Interviewer: A lone phenylalanine sits on a loop in the binding site of our target, a bacterial HMA2 domain-containing protein.

The target reads: MNKAKVLSEVLEYITITHHTSGRLRLDISSKIRELKDLESYNIDEVFNLKGINEVKVNKILGKVTILYDDKIISKQSLDNLINAKNIDEINLALKELNIA

Our 76-residue minibinder starts as: DEKEEERTFTEGDDEVTVTIYYYKRDGRWYPYEYYFFSPDGSAEAVLLVAALFFLFNASNDPEPLFRLVRRLLRRQ

Predicted starting complex, target first:
Amino acid sequence: MNKAKVLSEVLEYITITHHTSGRLRLDISSKIRELKDLESYNIDEVFNLKGINEVKVNKILGKVTILYDDKIISKQSLDNLINAKNIDEINLALKELNIA
Amino acid sequence: DEKEEERTFTEGDDEVTVTIYYYKRDGRWYPYEYYFFSPDGSAEAVLLVAALFFLFNASNDPEPLFRLVRRLLRRQ
Repeated sequence: MNKAKVLSEVLEYITITHHTSGRLRLDISSKIRELKDLESYNIDEVFNLKGINEVKVNKILGKVTILYDDKIISKQSLDNLINAKNIDEINLALKELNIA
Repeated sequence: DEKEEERTFTEGDDEVTVTIYYYKRDGRWYPYEYYFFSPDGSAEAVLLVAALFFLFNASNDPEPLFRLVRRLLRRQ
């Protein structure tokens, strides 16, 4: 449950710019800095998502590229997670990704 | 005027490598790009959380990030 709450606060700043199976590109809004006090977030809760091979972050451009094994993680399930608009949709997507 | 720093973190069977690329400006080094890699996928969620946490963090010091990665690996 804490996972969905953390995601609900972050996802509104995240947009998919390109997504082919196995490679996801995200744009992170500079407004994400308005989420002050990152240390108050309980980031000790770790998502148990298998299949992510690499994450590249460009801090200046706000770009994130994720490489993943598309035999383990479904493109559609990732699209559903990133595009989720509320806690219920986030929880559904997390269940599809087999994240407790 | 670029350099890189790489550090590997291991907890049990889990492994994460963090590579940081820096550029130099006004005599100081600024991190601009990060690669988070797990060679067998053992710490995939750690990579995602660490990457997101870092986007919020304005610090140029990589040690808080390295401590976060180690902490997340231990809790996995």

What evidence do we have?

Designer: Every structure and outcome here is computed, and none is measured. Each variant mutates the binder and is compared with the baseline, the best design so far. Initially, binder strand 3 pairs with the target's backbone between Asn53 and Lys59, while helix 1 covers target Phe47 and nearby hydrophobic residues.

Interviewer: Does binding rise after Tyr32→Arg and Leu52→Met?

Designer: No, it is predicted to stay flat. On strand 3, Arg32 keeps the backbone hydrogen bond to target Lys59 but loses tyrosine's contact with target Ile60. On helix 1, Met52 reaches target Ile28, perhaps compensating. Neither is kept.

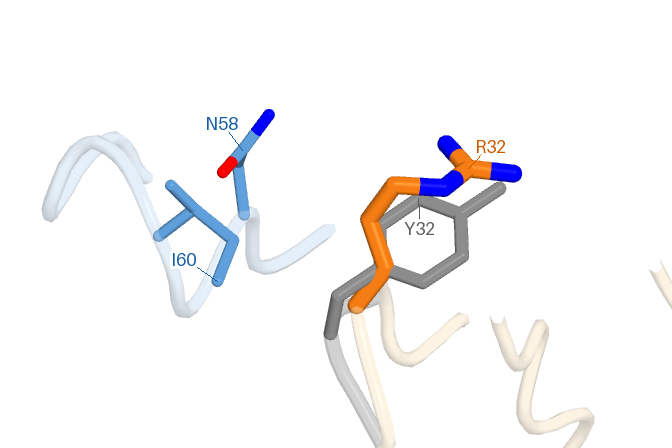
Tyr32→Arg beside target Asn58 and Ile60, with the old side chain gray, the new one orange and target residues blue. These views use one predicted model apiece and draw its polar contacts as dashes; a bond that most other predictions lack is treated as absent in the text.

Interviewer: If we make Glu44→Ser and Phe54→Tyr, do we lose affinity?

Designer: No, we gain a great deal of predicted affinity. Both lie on helix 1. Glu44 hydrogen-bonds to the backbone of target Gly51, whereas Ser44 also bonds to target Ile52, so a small hydroxyl may suit this loop. Tyr54 stays against target Lys59, adding a backbone hydrogen bond there and contact with target Val57. The credit cannot be divided, and both enter the baseline.

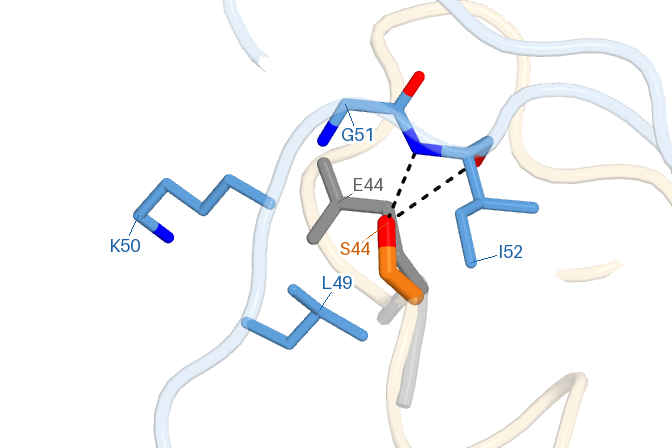
Glu44→Ser with target Leu49, Lys50, Gly51 and Ile52.

Interviewer: True or false: Phe37→Arg with Phe56→Ile strengthens binding.

Designer: True, modelled binding improves. On strand 3, Phe37 merely rests against target Glu54, while arginine adds a salt bridge, plausibly a better match for an acid. On helix 1, Ile56 keeps target Leu38 and trades target Ile32 for Leu35. Either could contribute, and both are carried forward.

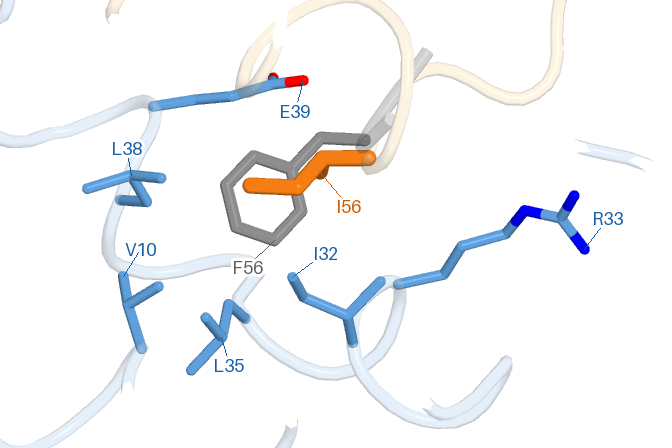
Phe56→Ile among target Ile32, Leu35 and Leu38.

Interviewer: Does binding rise after Arg37→Lys and Ala45→Lys?

Designer: No, computed binding stays level. Lys37 touches target Glu54 without the salt bridge. On helix 1, Lys45 keeps alanine's contact with target Phe47 and extends to target Asp44 and Asn48. Gains and losses may cancel, and the baseline stands.

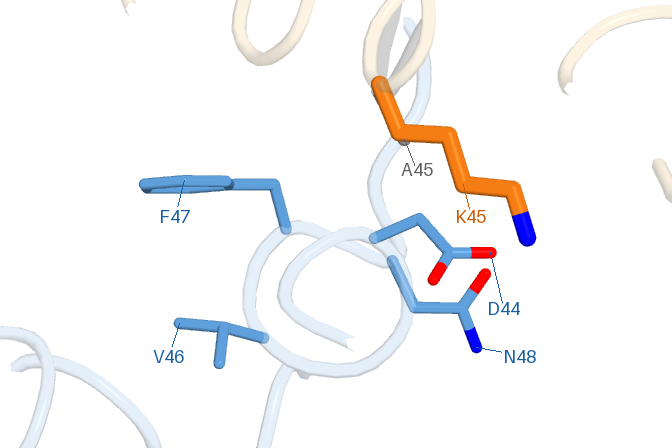
Ala45→Lys near target Asp44, Phe47 and Asn48.

Interviewer: Do Pro39→Tyr and Gly41→Tyr cost us affinity?

Designer: Yes, predicted affinity falls. In the loop after strand 3, Tyr39 loses proline's backbone hydrogen bond to target Asn53. Tyr41 retains the backbone bond to target Gly51 and adds packing around it. Proline and glycine may shape this turn in a way extra packing cannot replace.

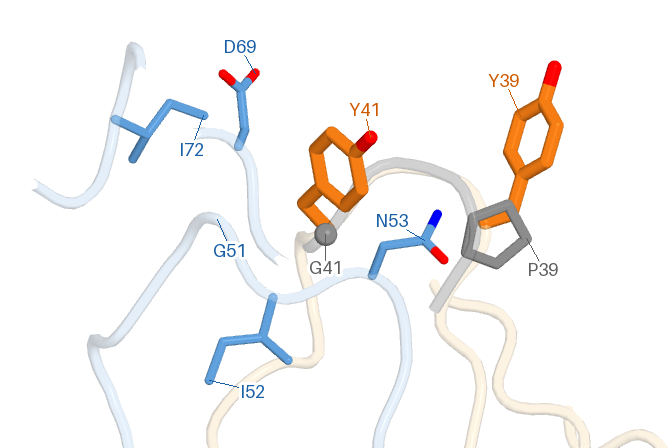
Gly41→Tyr and Pro39→Tyr with target Gly51, Ile52, Asn53 and Asp69.

Interviewer: True or false: Ser42→Gln with Leu48→His strengthens binding.

Designer: False; it gets much weaker in the model. Loop position 42 has little target contact either way. On helix 1, Leu48 lies against target Phe47 and Ile52, and histidine puts a polar ring in that same greasy patch. That is the likelier cause, though it is not isolated.

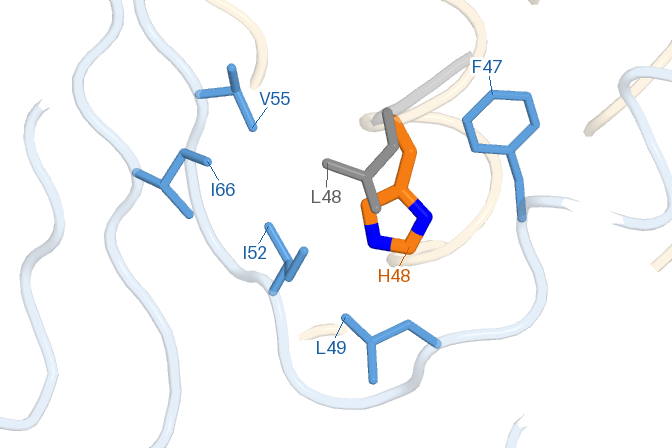
Leu48→His among target Phe47, Leu49 and Ile52.

Interviewer: Tell me whether binding rises after Tyr32→Ile and Phe36→His.

Designer: No, it is predicted to fall sharply. Ile32 gains a backbone bond to target Lys59, which the baseline's tyrosine only grazes. Further along strand 3, His36 keeps its backbone pairing but loses phenylalanine's packing against target Val55 and Val57. Those valines probably prefer a nonpolar neighbour.

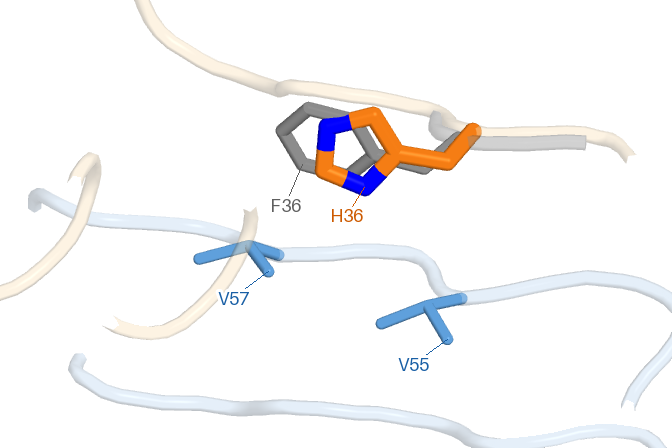
Phe36→His beside target Val55 and Val57.

Interviewer: If we make Glu33→Asp and Ala45→Lys, do we lose affinity?

Designer: No, computed affinity is kept. On strand 3, Asp33 replaces simple contact with target Lys56 by a salt bridge and hydrogen-bonds to target Asn58. Lys45 touches target Phe47, as alanine does. The new polar bonds bring no net advantage, so neither mutation is adopted.

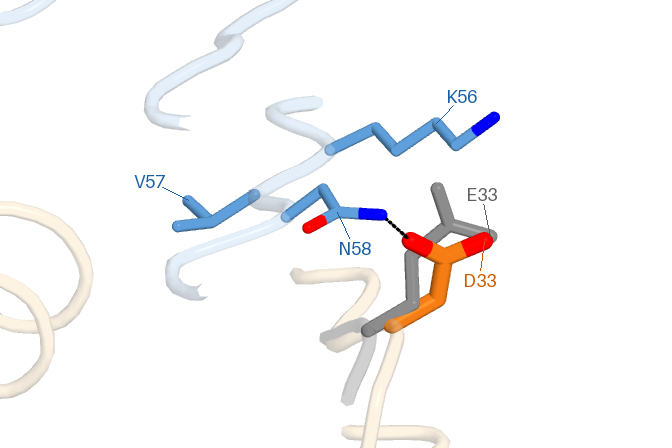
Glu33→Asp with target Lys56, Val57 and Asn58.

Interviewer: True or false: Tyr32→Glu with Leu55→Pro tightens binding.

Designer: False; predicted binding weakens. Glu32 gains a backbone bond to target Lys59 and contact with target Ile60. On helix 1, Leu55 spans target Ile28 and Val57, but proline reaches only the valine. Proline also lacks the amide hydrogen a helix uses, which may add to the cost.

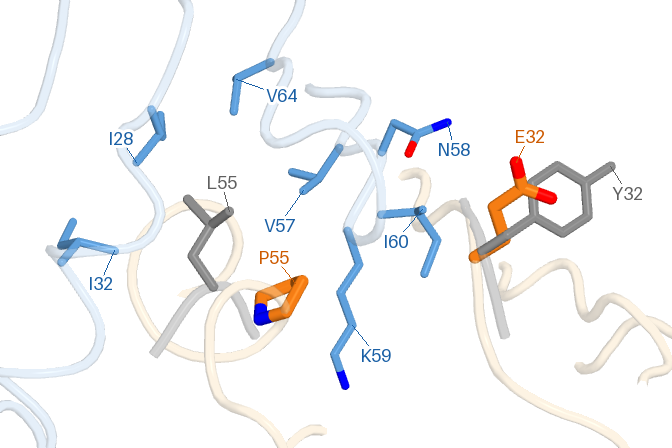
Leu55→Pro and Tyr32→Glu with target Ile28, Val57, Lys59 and Ile60.

Interviewer: Does binding rise with Tyr32→Gln and Leu55→Tyr?

Designer: No, it falls in the model. Gln32 only brushes the target, like the tyrosine it replaces. Tyr55 hydrogen-bonds to the backbone of target Ile28 and reaches target Ile32 and Arg33, but leaves target Val57. Despite its wider reach, the ring may fit less comfortably than leucine.

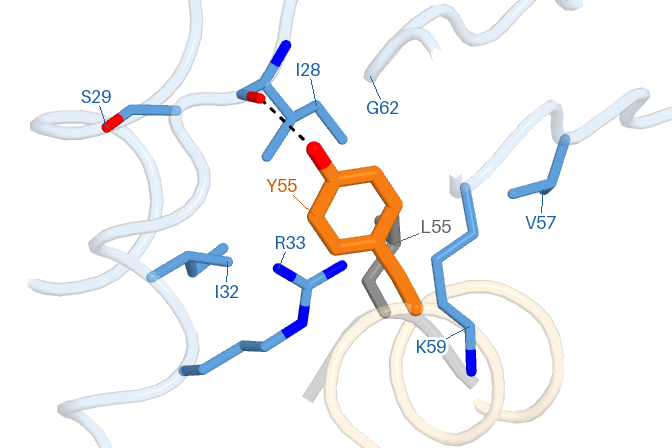
Leu55→Tyr among target Ile28, Ile32, Arg33 and Val57.

Interviewer: Do we lose affinity with Tyr35→Lys and Arg71→Phe?

Designer: No, it is expected to hold. On strand 3, Lys35 lies along target Glu54 and Lys56 just as tyrosine does. On helix 2, Phe71 exchanges arginine's salt bridge with target Asp44 for packing against target Ile43, possibly an even trade. The baseline stays.

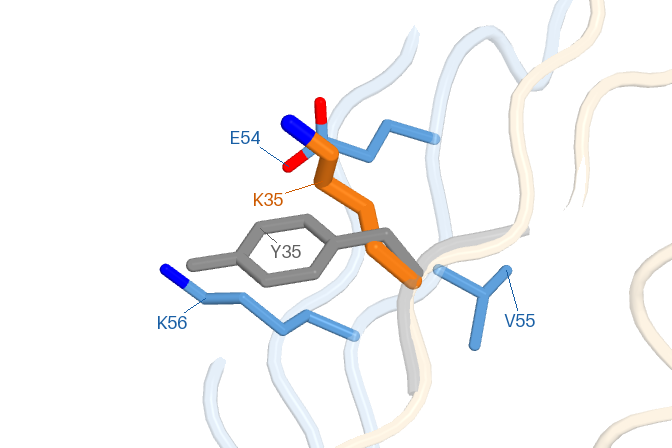
Tyr35→Lys beside target Glu54, Val55 and Lys56.

Interviewer: True or false: Glu33→Asp with Leu68→Met strengthens binding.

Designer: False; predicted binding is essentially unchanged. Asp33 again bonds to target Lys56 and Asn58, while Met68 on helix 2 loosens leucine's contact with target Ile43. Polar bonds compete with water, which may explain why they again yield no gain.

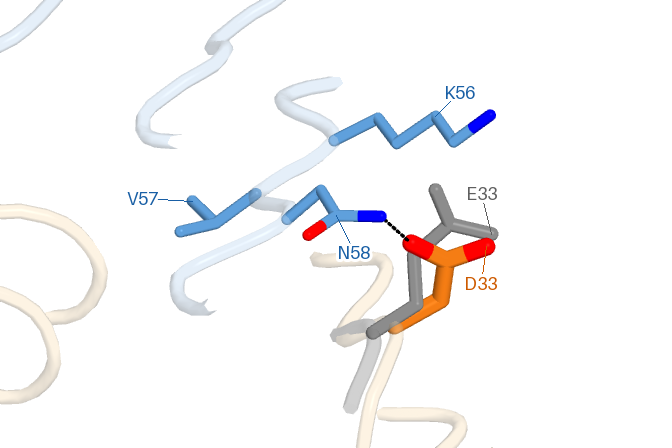
Glu33→Asp near target Lys56 and Asn58.

Interviewer: Does binding rise after Pro39→Ser and Tyr54→Val?

Designer: No, modelled binding stays flat, and neither is kept. Ser39 preserves the backbone bond to target Asn53. Val54 still touches target Lys59 but loses the hydrogen bond and target Val57, so the ring seems dispensable. Binder Phe36 also loses its valine packing without evident cost, so those contacts alone cannot explain the His36 variant.

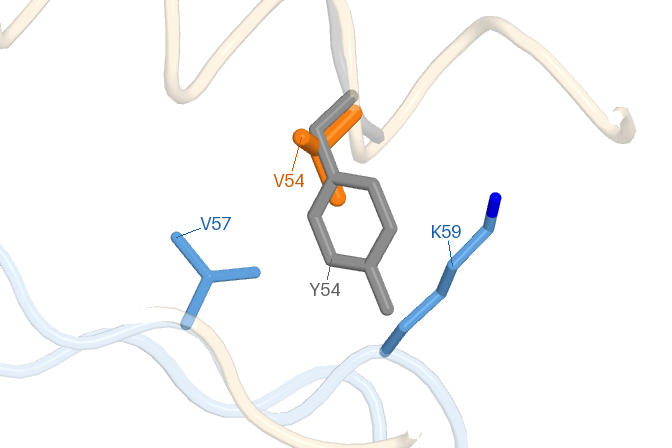
Tyr54→Val with target Val57 and Lys59.

Interviewer: If we make Ser44→Asp and Leu55→Phe, does affinity suffer?

Designer: Yes, computed affinity falls. Asp44 adds a hydrogen bond to the backbone of target Lys50, but binder Gly41 loses its bond to target Gly51. Phe55 leaves target Val57 for target Ile32 and Gly62. Charge against the loop or bulk at position 55 could be responsible.

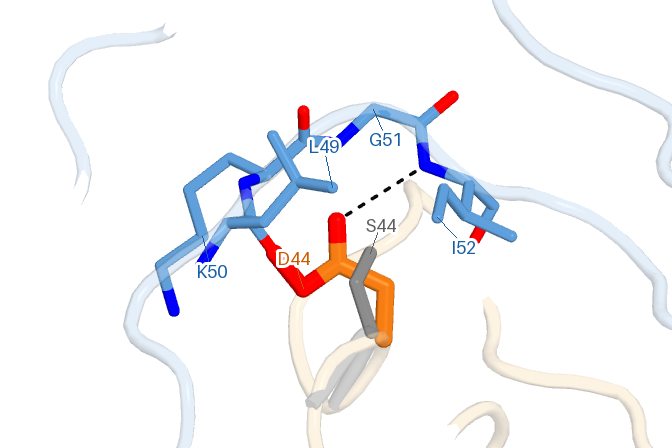
Ser44→Asp beside target Leu49, Lys50, Gly51 and Ile52.

Interviewer: True or false: Leu52→Gly with Tyr54→Phe improves binding.

Designer: False; binding is predicted to weaken. Phe54 keeps all of tyrosine's contacts, whereas Gly52 gives up leucine's packing against target Val10 and Leu38. I suspect the glycine, which removes hydrophobic surface and tends to destabilize helices.

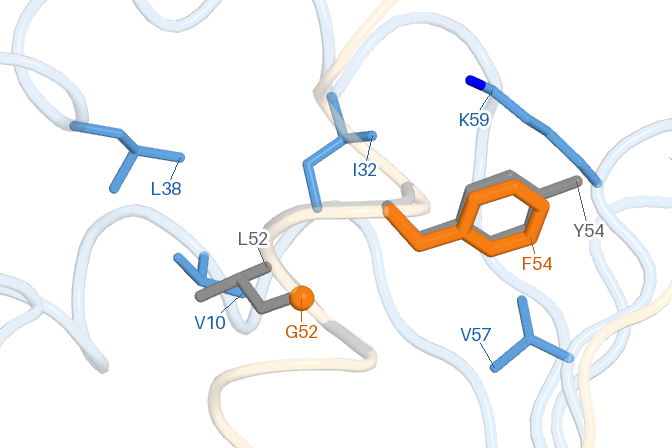
Tyr54→Phe and Leu52→Gly with target Val10, Leu38, Val57 and Lys59.

Interviewer: Tell me whether binding rises after Glu33→Asp and Ser38→Pro.

Designer: No, predicted binding drops steeply. Asp33 makes the same bonds that are tolerated in other variants. At the end of strand 3, Pro38 loses serine's backbone pairing with target Asn53, and the binder shifts position. Proline cannot donate a backbone hydrogen bond, making it the probable cause.

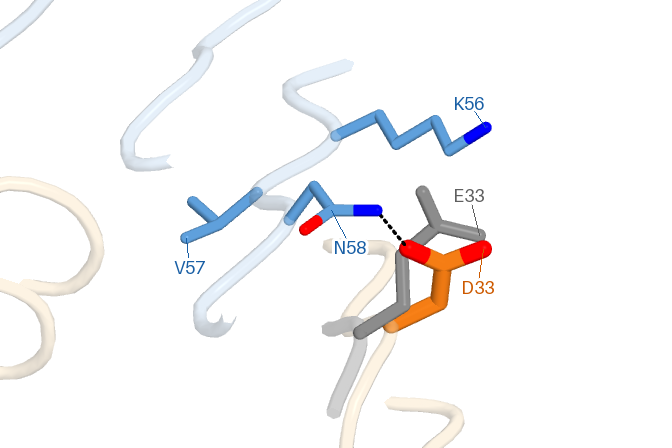
Glu33→Asp alongside target Lys56, Val57 and Asn58.

Interviewer: If we make Phe36→Leu and Leu47→Phe, do we lose affinity?

Designer: Yes, the modelled loss is large. Leu36 keeps its backbone bond but no longer nestles against target Val55 and Val57. On helix 1, the binder's new Phe47 retains target Val55 but loses target Ile52 and Glu54. Both positions remain hydrophobic, suggesting that shape matters, though either mutation could be responsible.

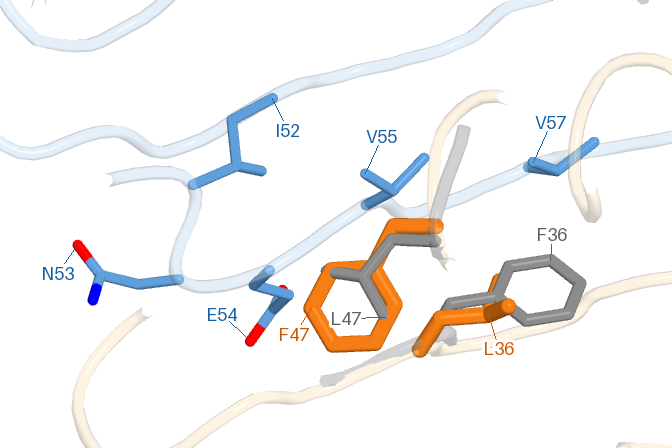
Leu47→Phe and Phe36→Leu with target Ile52, Glu54, Val55 and Val57.

Interviewer: Which design comes out best?

Designer: The one carrying Phe37→Arg, Glu44→Ser, Phe54→Tyr and Phe56→Ile. It is predicted to bind far better than the start, with a confidently modelled interface.

Its sequence is: DEKEEERTFTEGDDEVTVTIYYYKRDGRWYPYEYYFRSPDGSASAVLLVAALFYLINASNDPEPLFRLVRRLLRRQ

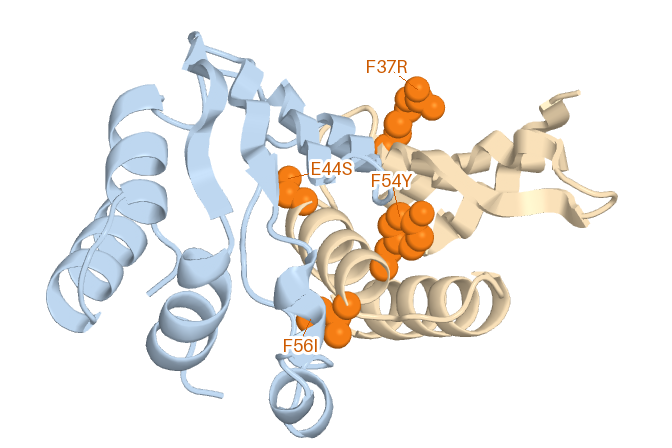
The final complex, with the target pale blue, the binder pale orange and side chains that differ from the start as orange spheres.

Interviewer: What does this target want from a binder?

Designer: The predictions favor a strand whose backbone pairs through binder positions 34, 36 and 38 with target Val57, Val55 and Asn53. They favor phenylalanine at 36, arginine at 37 facing target Glu54, and compact residues in the following turn. On helix 1, they prefer a small hydroxyl at 44 against the target's Gly51 loop, leucines at 47, 48, 52 and 55, and isoleucine at 56 over the hydrophobic surface. Binder positions 33, 35, 45, 54, 68 and 71 appear more forgiving.

Because the mutations come in pairs, these preferences are inferences. With that caution, the predictions argue against proline at binder positions 38 or 55, histidine at 36 or 48, glycine at 52, tyrosines in the turn, and aromatic rings in place of the leucines at 47 and 55.